# A nanobody against fumarylpyruvate hydrolase, mutation by mutation

A phenylalanine sits on a helix of fumarylpyruvate hydrolase, offering a greasy ring among polar neighbours: a threonine, an aspartate and a histidine. That helix and the loops nearby formed the site for a 112-residue nanobody.

Target: MTNIQNIYCVGRNYVLHAKELNNKVPTSPFLFSKPSHALVEAAGQEVLLPGDRGSVHYEVELVVRIGKSYKKGMTVDELVDQMAIGIDFTLRDVQTELKKKAYPWLLAKGFPNSALLSRFVDFPGEEECKKGNFALVKNGEQVQLGNIKNLIFDLQTIIDFTSVHFGLGEGDIIFTGTPEGVGEIKNGDELSLLWKEEVLGQCSIKLG

Starting nanobody: EVQLVESGGGLVQAGGSLRLSCVASGISYGIYYMAWYRQPPGNERDWVATIIREKLLYADSVKGRFTVSRDNAKNTLYLQMNSLEPEDTATYYCWDIITLIWGQGTLVTVSS

Structure prediction before any mutation:
């Protein structure tokens, strides 16, 4: 469950999220990655995020885990064995400056603890996932609610695109995109990651 | 190897209609992940429409006038263009979202 290899992330994969940040909807899957040092489990502990590099934003995402080596023609249901709910923490002010210079986003997306994950659960299949919502609760308030039925590029598109251009193998995970409602993290915020009303992970935030 | 070949372009009077075709070869996952773009003379390519499985998306400028469809048996993507305006004059391209491969394009000229 915990031997994670590559961390792929899909950006701008929900229409309303792209609109809220004044981004054009992408014409093909828009991918970036996070270093393995970015990983942190939401296991009830205090999570340290940068407090001196502008605002940090949350982005709740459904995360899929690749359970075996990709072979041409494999479906999502054959390839994905587990899922989690995660947060793609983003240094938003840093990201804005990188966008102005047309620079890669590693500095804004790849910092330590920027890939927060709940515990993994068995992947129920793509169609069954469309029947469930994932959510982020911050300080007792639901701030994001998502469903993969609203993905611009569905899971199969993401799998095929990633395989063609980058490769996919056992232990790779993919953050599949965030719905609208992203916002700033404050010191002391308490976060809960939900799947179908069940809390799969919790943590508190320290900005330092 | 993926190849995309557009056809059906030509000269048409304003208010007329054309149907463009894009024949795909070398795609193992079918023509479920395709888009149409157009490049007006002297301008950048503009997005026109996208088909992702059952989902259809259209640029505001063509909504209600253009329709995307496909024939999986013939590996062919179609763009039905109705109520054409001089502003629709462009070279039209189909594009495979997975492989990022473009067709060579087909020219549409709409005269006033």
């Amino acid at each position: 469950m915990t031997n994670i290899q590559n961390i792929y992330c899909v950006g701008r994969n929900y229409v309303l999220h792209a609109k809220e940040l004044n981004n054009k909807v992408p014409t093909s899957p828009f991918l970036f990655s996070k270093p393995s040092h970015a990983l942190v489990e939401a296991a009830g502990q205090e999570v340290l995020l940068p407090g001196d590099r502008g605002s940090v934003h949350y982005e709740v995402e459904l995360v899929v885990r690749i359970g075996k080596s990709y072979k041409k023609g494999m479906t999502v249901d054959e390839l994905v064995d587990q899922m989690a709910i995660g947060i793609d923490f983003t240094l938003r002010d840093v990201q804005t400056e990188l966008k102005k210079k047309a620079y890669p986003w590693l500095l804004a997306k790849g910092f330590p603890n920027s890939a927060l994950l709940s515990r993994f659960v068995d992947f129920p299949g793509e169609e069954e996932c469309k029947k469930g919502n994932f959510a982020l609760v911050k300080n007792g308030e639901q701030v994001q609610l998502g469903n993969i039925k609203n993905l611009i590029f569905d899971l199969q598109t993401i799998i095929d695109f990633t395989s063609v251009h980058f490769g996919l193998g056992e232990g790779d995970i993919i953050f599949t995109g965030t719905p609208e409602g992203v916002g700033e993290i404050k010191n002391g915020d308490e976060l809960s990651l939900l799947w179908k009303e069940e809390v799969l992970g919790q943590c508190s935030i320290k900005l330092g | 190897e993926v190849q995309l070949v557009e056809s059906g372009g030509g000269l048409v009077q304003a208010g007329g209609s054309l149907r463009l075709s894009c024949v795909a070869s070398g795609i193992s996952y079918g023509i479920y992940y395709m888009a149409w773009y157009r490049q007006p003379p002297g301008n950048e390519r503009d997005w026109v429409a996208t088909i992702i499985r059952e989902k259809l998306l259209y640029a505001d400028s063509v909504k209600g006038r253009f329709t995307v469809s496909r024939d999986n048996a013939k590996n062919t993507l179609y763009l039905q263009m109705n109520s054409l305006e001089p502003e629709d004059t462009a070279t039209y391209y189909c594009w495979d979202i997975i492989t990022l491969i473009w067709g060579q394009g087909t020219l549409v000229t709409v005269s006033s």

Every structure and outcome here was predicted by computation, and none was checked by experiment. Numbering runs sequentially along each chain and follows no antibody scheme. Mutations were always in the nanobody, each mutant being built on the best design so far, the working design.

## K55W

Lys55, in CDR2, hydrogen-bonded to the backbone of the target's Leu151. With tryptophan there, the predicted interaction suffered. The mutant could not be placed reliably on the target; perhaps a rigid ring could not stand in for a flexible, charged side chain.

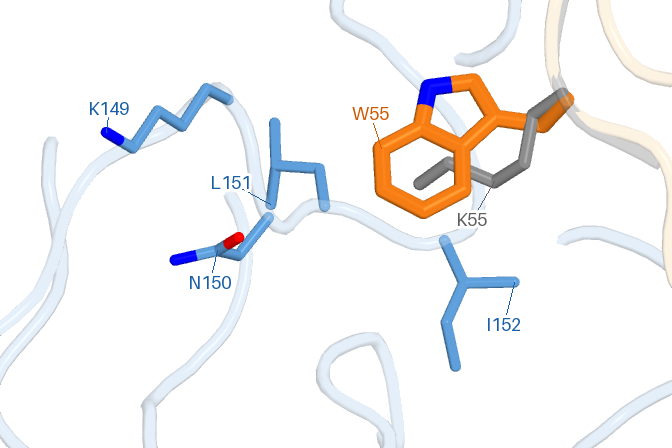
K55W overlaid on the earlier pose near the target's Asn150, Leu151 and Ile152, with the old side chain gray, the new one orange and target residues blue. The close-ups each come from a single predicted structure, whose polar contacts are dashed; only those that persist from model to model count as bonds in the text.

## Y33L/I97D

Tyr33 in CDR1 rested on the target's Thr157, and Ile97 in CDR3 on its Ser28. Replacing them with leucine and aspartate tended to worsen predicted binding, and no dependable pose emerged. Losing the ring or putting a charge into a packed position could each have been responsible.

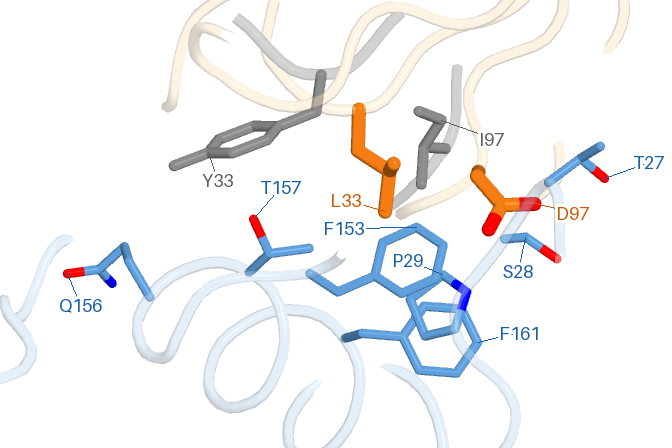
Y33L/I97D near the target's Ser28, Phe153 and Thr157.

## Y29R/I98N

Tyr29 in CDR1 only grazed the target's Asp160. Ile98 lay against the target's Thr157, Asp160 and Phe161, with a backbone hydrogen bond to His165. The double mutant was expected to bind less avidly than the working design, and its position was uncertain. Asparagine seemed a poor partner for the Phe161 ring, though the arginine may have contributed.

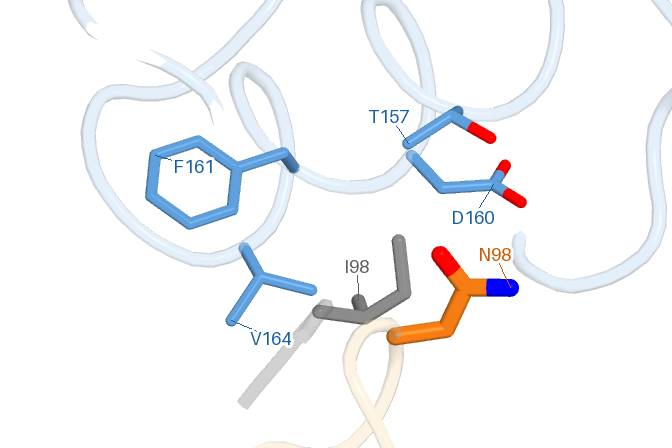
The I98N mutation beside the target's Thr157, Asp160, Phe161 and Val164.

## Y29F

This mutation removed just the hydroxyl from Tyr29, the residue brushing the target's Asp160. The modelled association was stronger, and the mutant became the working design.

Phe29 settled against the target's Lys72, Asp160 and Val164. Without a hydroxyl needing water or a partner, the ring could presumably sit closer to valine and the lysine's aliphatic stem. Elsewhere, the nanobody's Tyr33 gained a hydrogen bond to the target's Asp160, and Trp95 and the Ile97 backbone bonded to the target's Ser28. In exchange, Tyr37 lost its hydrogen bond to the target's Thr27, and Arg53 and Trp95 gave up some packing.

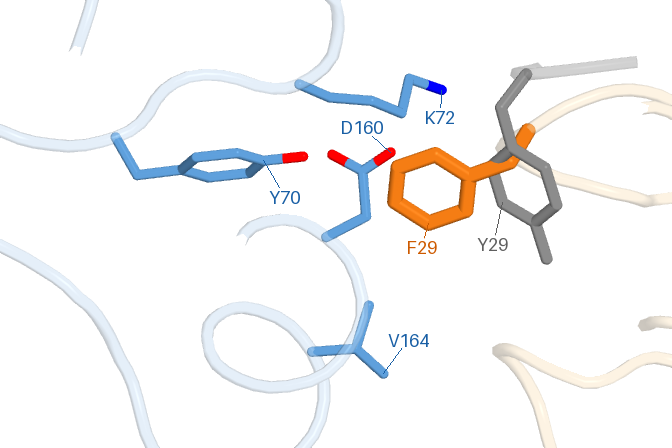
Y29F among the target's Tyr70, Lys72, Asp160 and Val164.

## Y33L/R53D

Tyr33 now touched the target's Thr157 and bonded to Asp160, while Arg53 formed a salt bridge with the target's Asp154 and leaned on Gln156. The predicted interaction suffered in this mutant, which had no well-defined pose. Leucine could not supply the hydrogen bond, and aspartate would face a like charge; either might explain the loss.

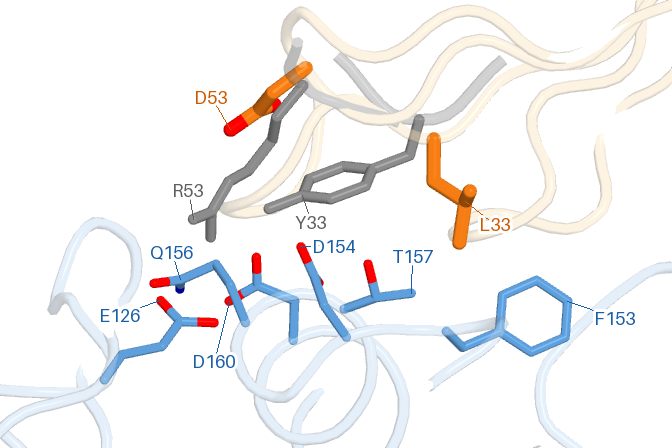
Y33L/R53D overlaid on the earlier pose, near the target's Asp154, Gln156, Thr157 and Asp160.

## Y32L

Consider Tyr32, a CDR1 residue with no lasting contact with the target. Changing it to leucine tended to improve predicted binding, and the mutation was kept. Leu32 made no steady contact either, so the contacts did not explain the gain; an effect on loop shape was one possibility.

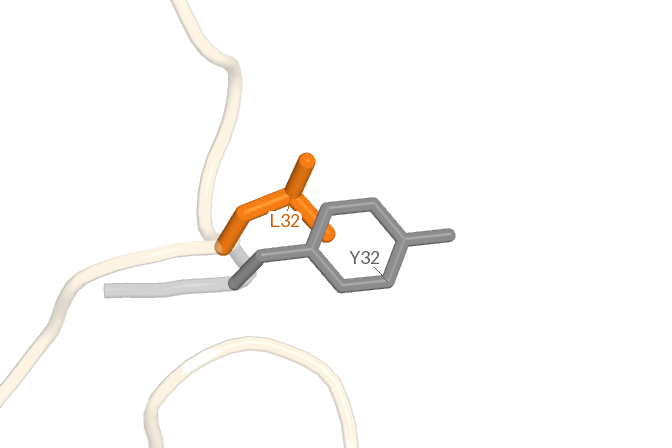
Y32L, with no target residue near enough to draw.

## I97N

Ile97 lay against the target's Ser28 and Phe153, its backbone hydrogen-bonded to that serine. The asparagine mutant was expected to bind far less avidly than the working design. It found no reliable pose. Since asparagine is roughly similar in size, the likely trouble was a polar amide where hydrocarbon had met an aromatic ring.

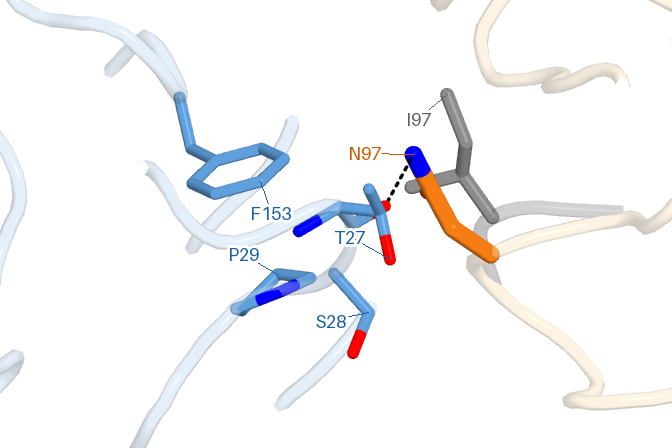
I97N beside the target's Thr27, Ser28, Pro29 and Phe153.

## S28T/L57G

The nanobody's own Ser28 hydrogen-bonded through its backbone to the target's Lys72, while Leu57 in CDR2 had no persistent contact. With threonine and glycine in their places, the computed association was stronger, and both were carried forward.

Thr28 kept the backbone bond and added packing against the lysine, plausibly through its extra methyl. Gly57 stayed out of contact, and Arg53 gained a hydrogen bond to the target's Thr157. The two mutations' shares could not be separated.

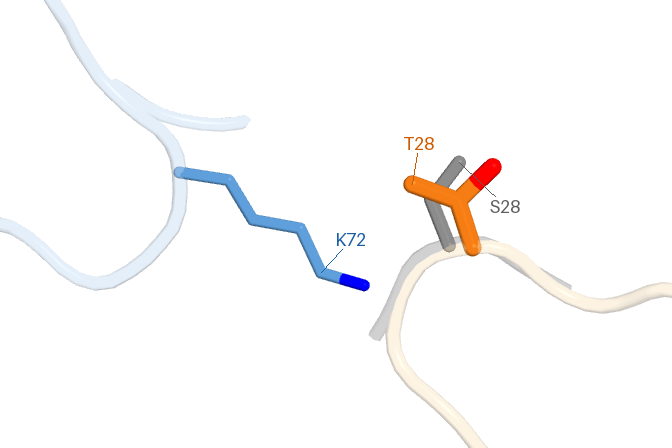
The S28T mutation next to the target's Lys72.

## I97H

Here histidine replaced Ile97, still lying against the target's Ser28 and Phe153. The predicted interaction suffered badly.

His97 kept the backbone bond to the target's Ser28 and added one to the backbone of Thr27, but the isoleucine's packing was gone. Also lost were the nanobody's Tyr37 and Trp95 contacts with Thr27, by packing and hydrogen bonding respectively, and a salt bridge from its Glu44 to the target's Lys24. A new hydrogen bond apparently could not make up for a disturbed fit along this loop.

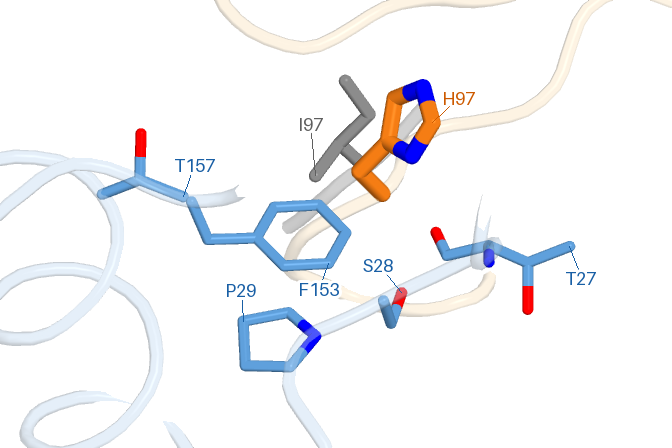
I97H near the target's Thr27, Ser28, Pro29 and Phe153.

## F29N/I97A

Phe29 covered the target's Lys72, Asp160 and Val164, and Ile97 spanned its Ser28 and Phe153. Shrinking them to asparagine and alanine tended to worsen predicted binding sharply, leaving no trustworthy pose. Both mutations removed nonpolar surface, probably the cause, though neither could be singled out.

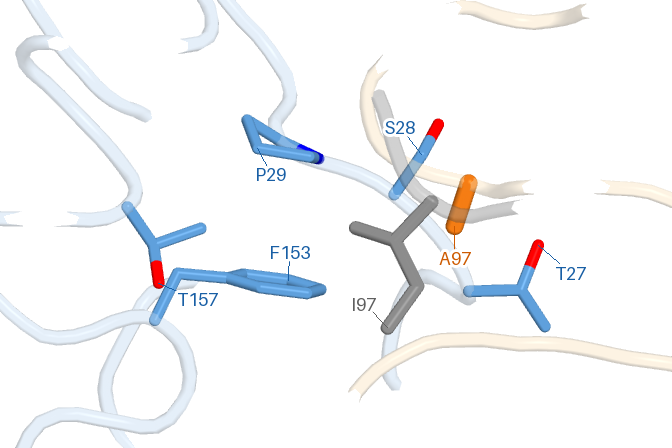
The I97A mutation near the target's Ser28, Pro29 and Phe153.

## F29L/R53N

This pair exchanged Phe29, on the same patch, for leucine, and Arg53, which engaged the target's Asp154, Gln156 and Thr157, for asparagine. The mutant was expected to bind much less avidly than the working design and could not be positioned with confidence. Asparagine lacks arginine's reach and charge, so this did not show whether leucine alone would have served at position 29.

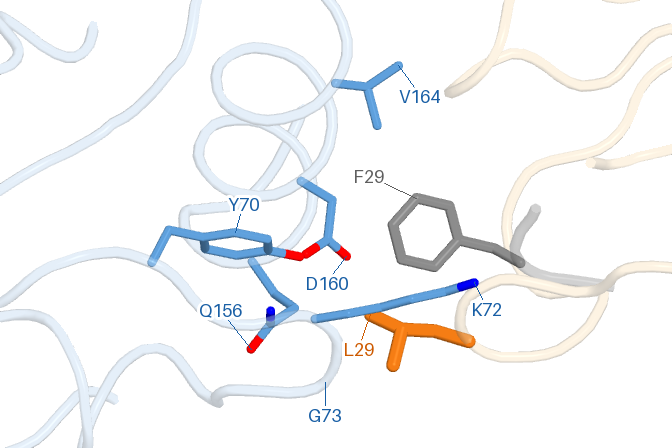
The F29L mutation near the target's Lys72, Asp160 and Val164.

## Y33F/I97L

Tyr33 lay against the target's Thr157 and Asp160, hydrogen-bonding to the latter, and Ile97 against its Ser28 and Phe153. In this chemically conservative mutant, the modelled association was far weaker, with no settled pose. Phenylalanine lacks the hydroxyl, and leucine branches at a different carbon from isoleucine. At least one of these small differences seemed to matter, or perhaps their combination.

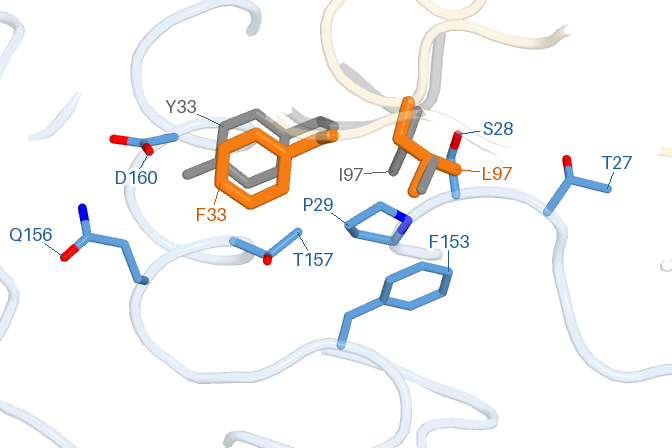
Y33F/I97L overlaid on the earlier pose, near the target's Ser28, Phe153, Thr157 and Asp160.

## K55G

By now Lys55 only skimmed the target's Asp154. When it became glycine, the predicted interaction suffered greatly. Gly55 made no stable contact, but so slight a lost contact hardly explained the drop. As tryptophan had also fared poorly, the lysine's charge or its influence on CDR2 shape may have counted more than its touch.

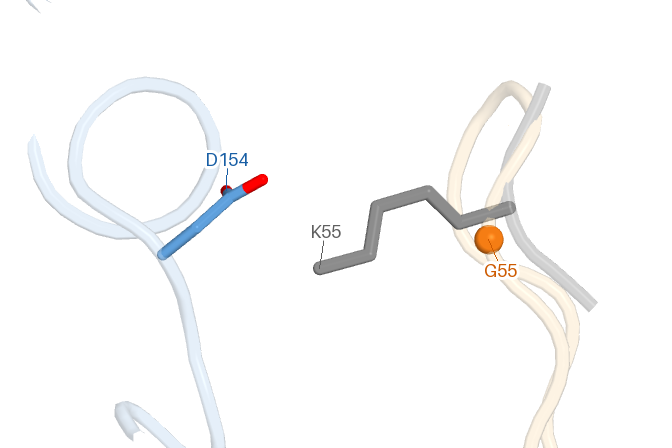
K55G near the target's Asp154.

## M34I/T99D

Neither Met34 in CDR1 nor Thr99 in CDR3 was in regular contact with the target. Changing them to isoleucine and aspartate tended to improve predicted binding, and both joined the working design. Ile34 remained out of contact and Asp99 just brushed the target's Val164, too little to account for the gain or assign it to either.

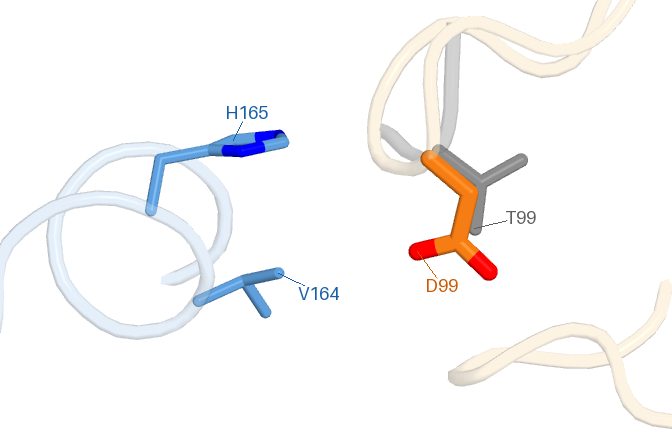
The T99D mutation near the target's Val164 and His165.

## L100N

Leu100 in CDR3 rested on the target's Phe161 and His165. The asparagine mutant was expected to bind far less avidly than the working design.

Asn100 held neither ring, probably because an amide is better satisfied in water. Phe29 picked up contact with the target's Val164 and Trp95 with its Ser28, but Tyr37's packing on the target's Thr27, Trp95's bond to that residue's backbone and Glu44's salt bridge to the target's Lys24 all disappeared. The whole nanobody seemed to have shifted.

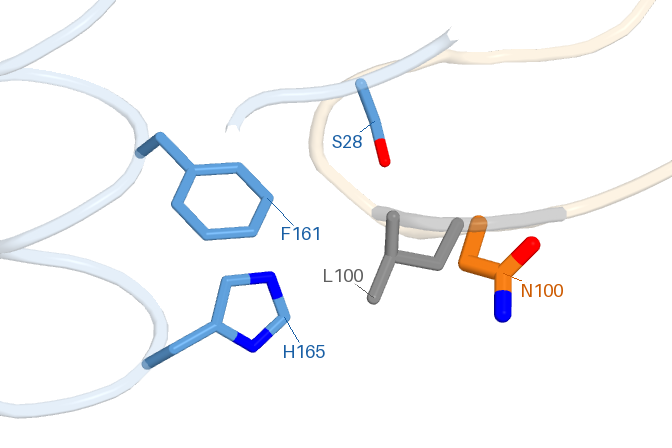
L100N near the target's Ser28, Phe161 and His165.

## What the target asks of a binder

The best design carried S28T/Y29F/Y32L/M34I/L57G/T99D. It was predicted to bind far better than the starting nanobody, through a confidently modelled interface.

Final nanobody: EVQLVESGGGLVQAGGSLRLSCVASGITFGILYIAWYRQPPGNERDWVATIIREKLGYADSVKGRFTVSRDNAKNTLYLQMNSLEPEDTATYYCWDIIDLIWGQGTLVTVSS

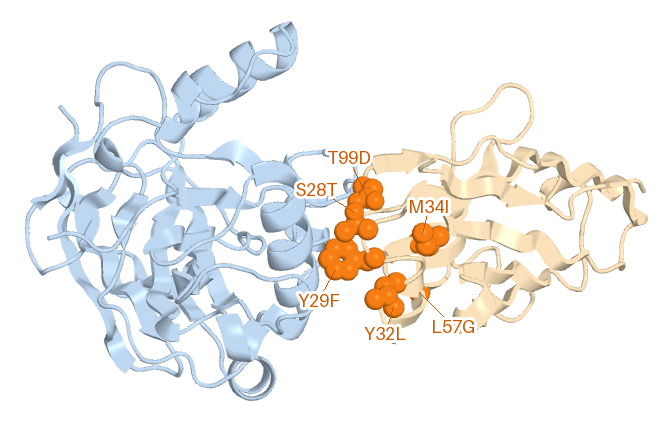
The final complex, with the target pale blue, the nanobody pale orange and side chains that differ from the start as orange spheres.

The predictions favored nonpolar CDR3 side chains against the target's aromatic rings: Ile97 on Phe153, and Ile98 and Leu100 on Phe161. Polar replacements at 97 and 100 were each costly alone, while position 98 was changed only in a pair. In CDR1, they favored phenylalanine over tyrosine at 29, against the target's Lys72 and Asp160, with Thr28 alongside.

The favored polar contacts were Tyr33's hydrogen bond to the target's Asp160 and salt bridges from Arg53 and Lys55 to its Asp154, although Lys55 also lay near the target's Lys130. Of these positions, only 55 was tested alone. The nanobody's Tyr37, Glu44 and Trp95, never mutated, held the target's Lys24-to-Ser28 stretch.

On these predictions, a designer should avoid making the CDR3 contacts polar, removing positive charge from CDR2, or trading snug packing for an extra hydrogen bond. Positions 32, 34, 57 and 99, with little or no target contact, offered room for change.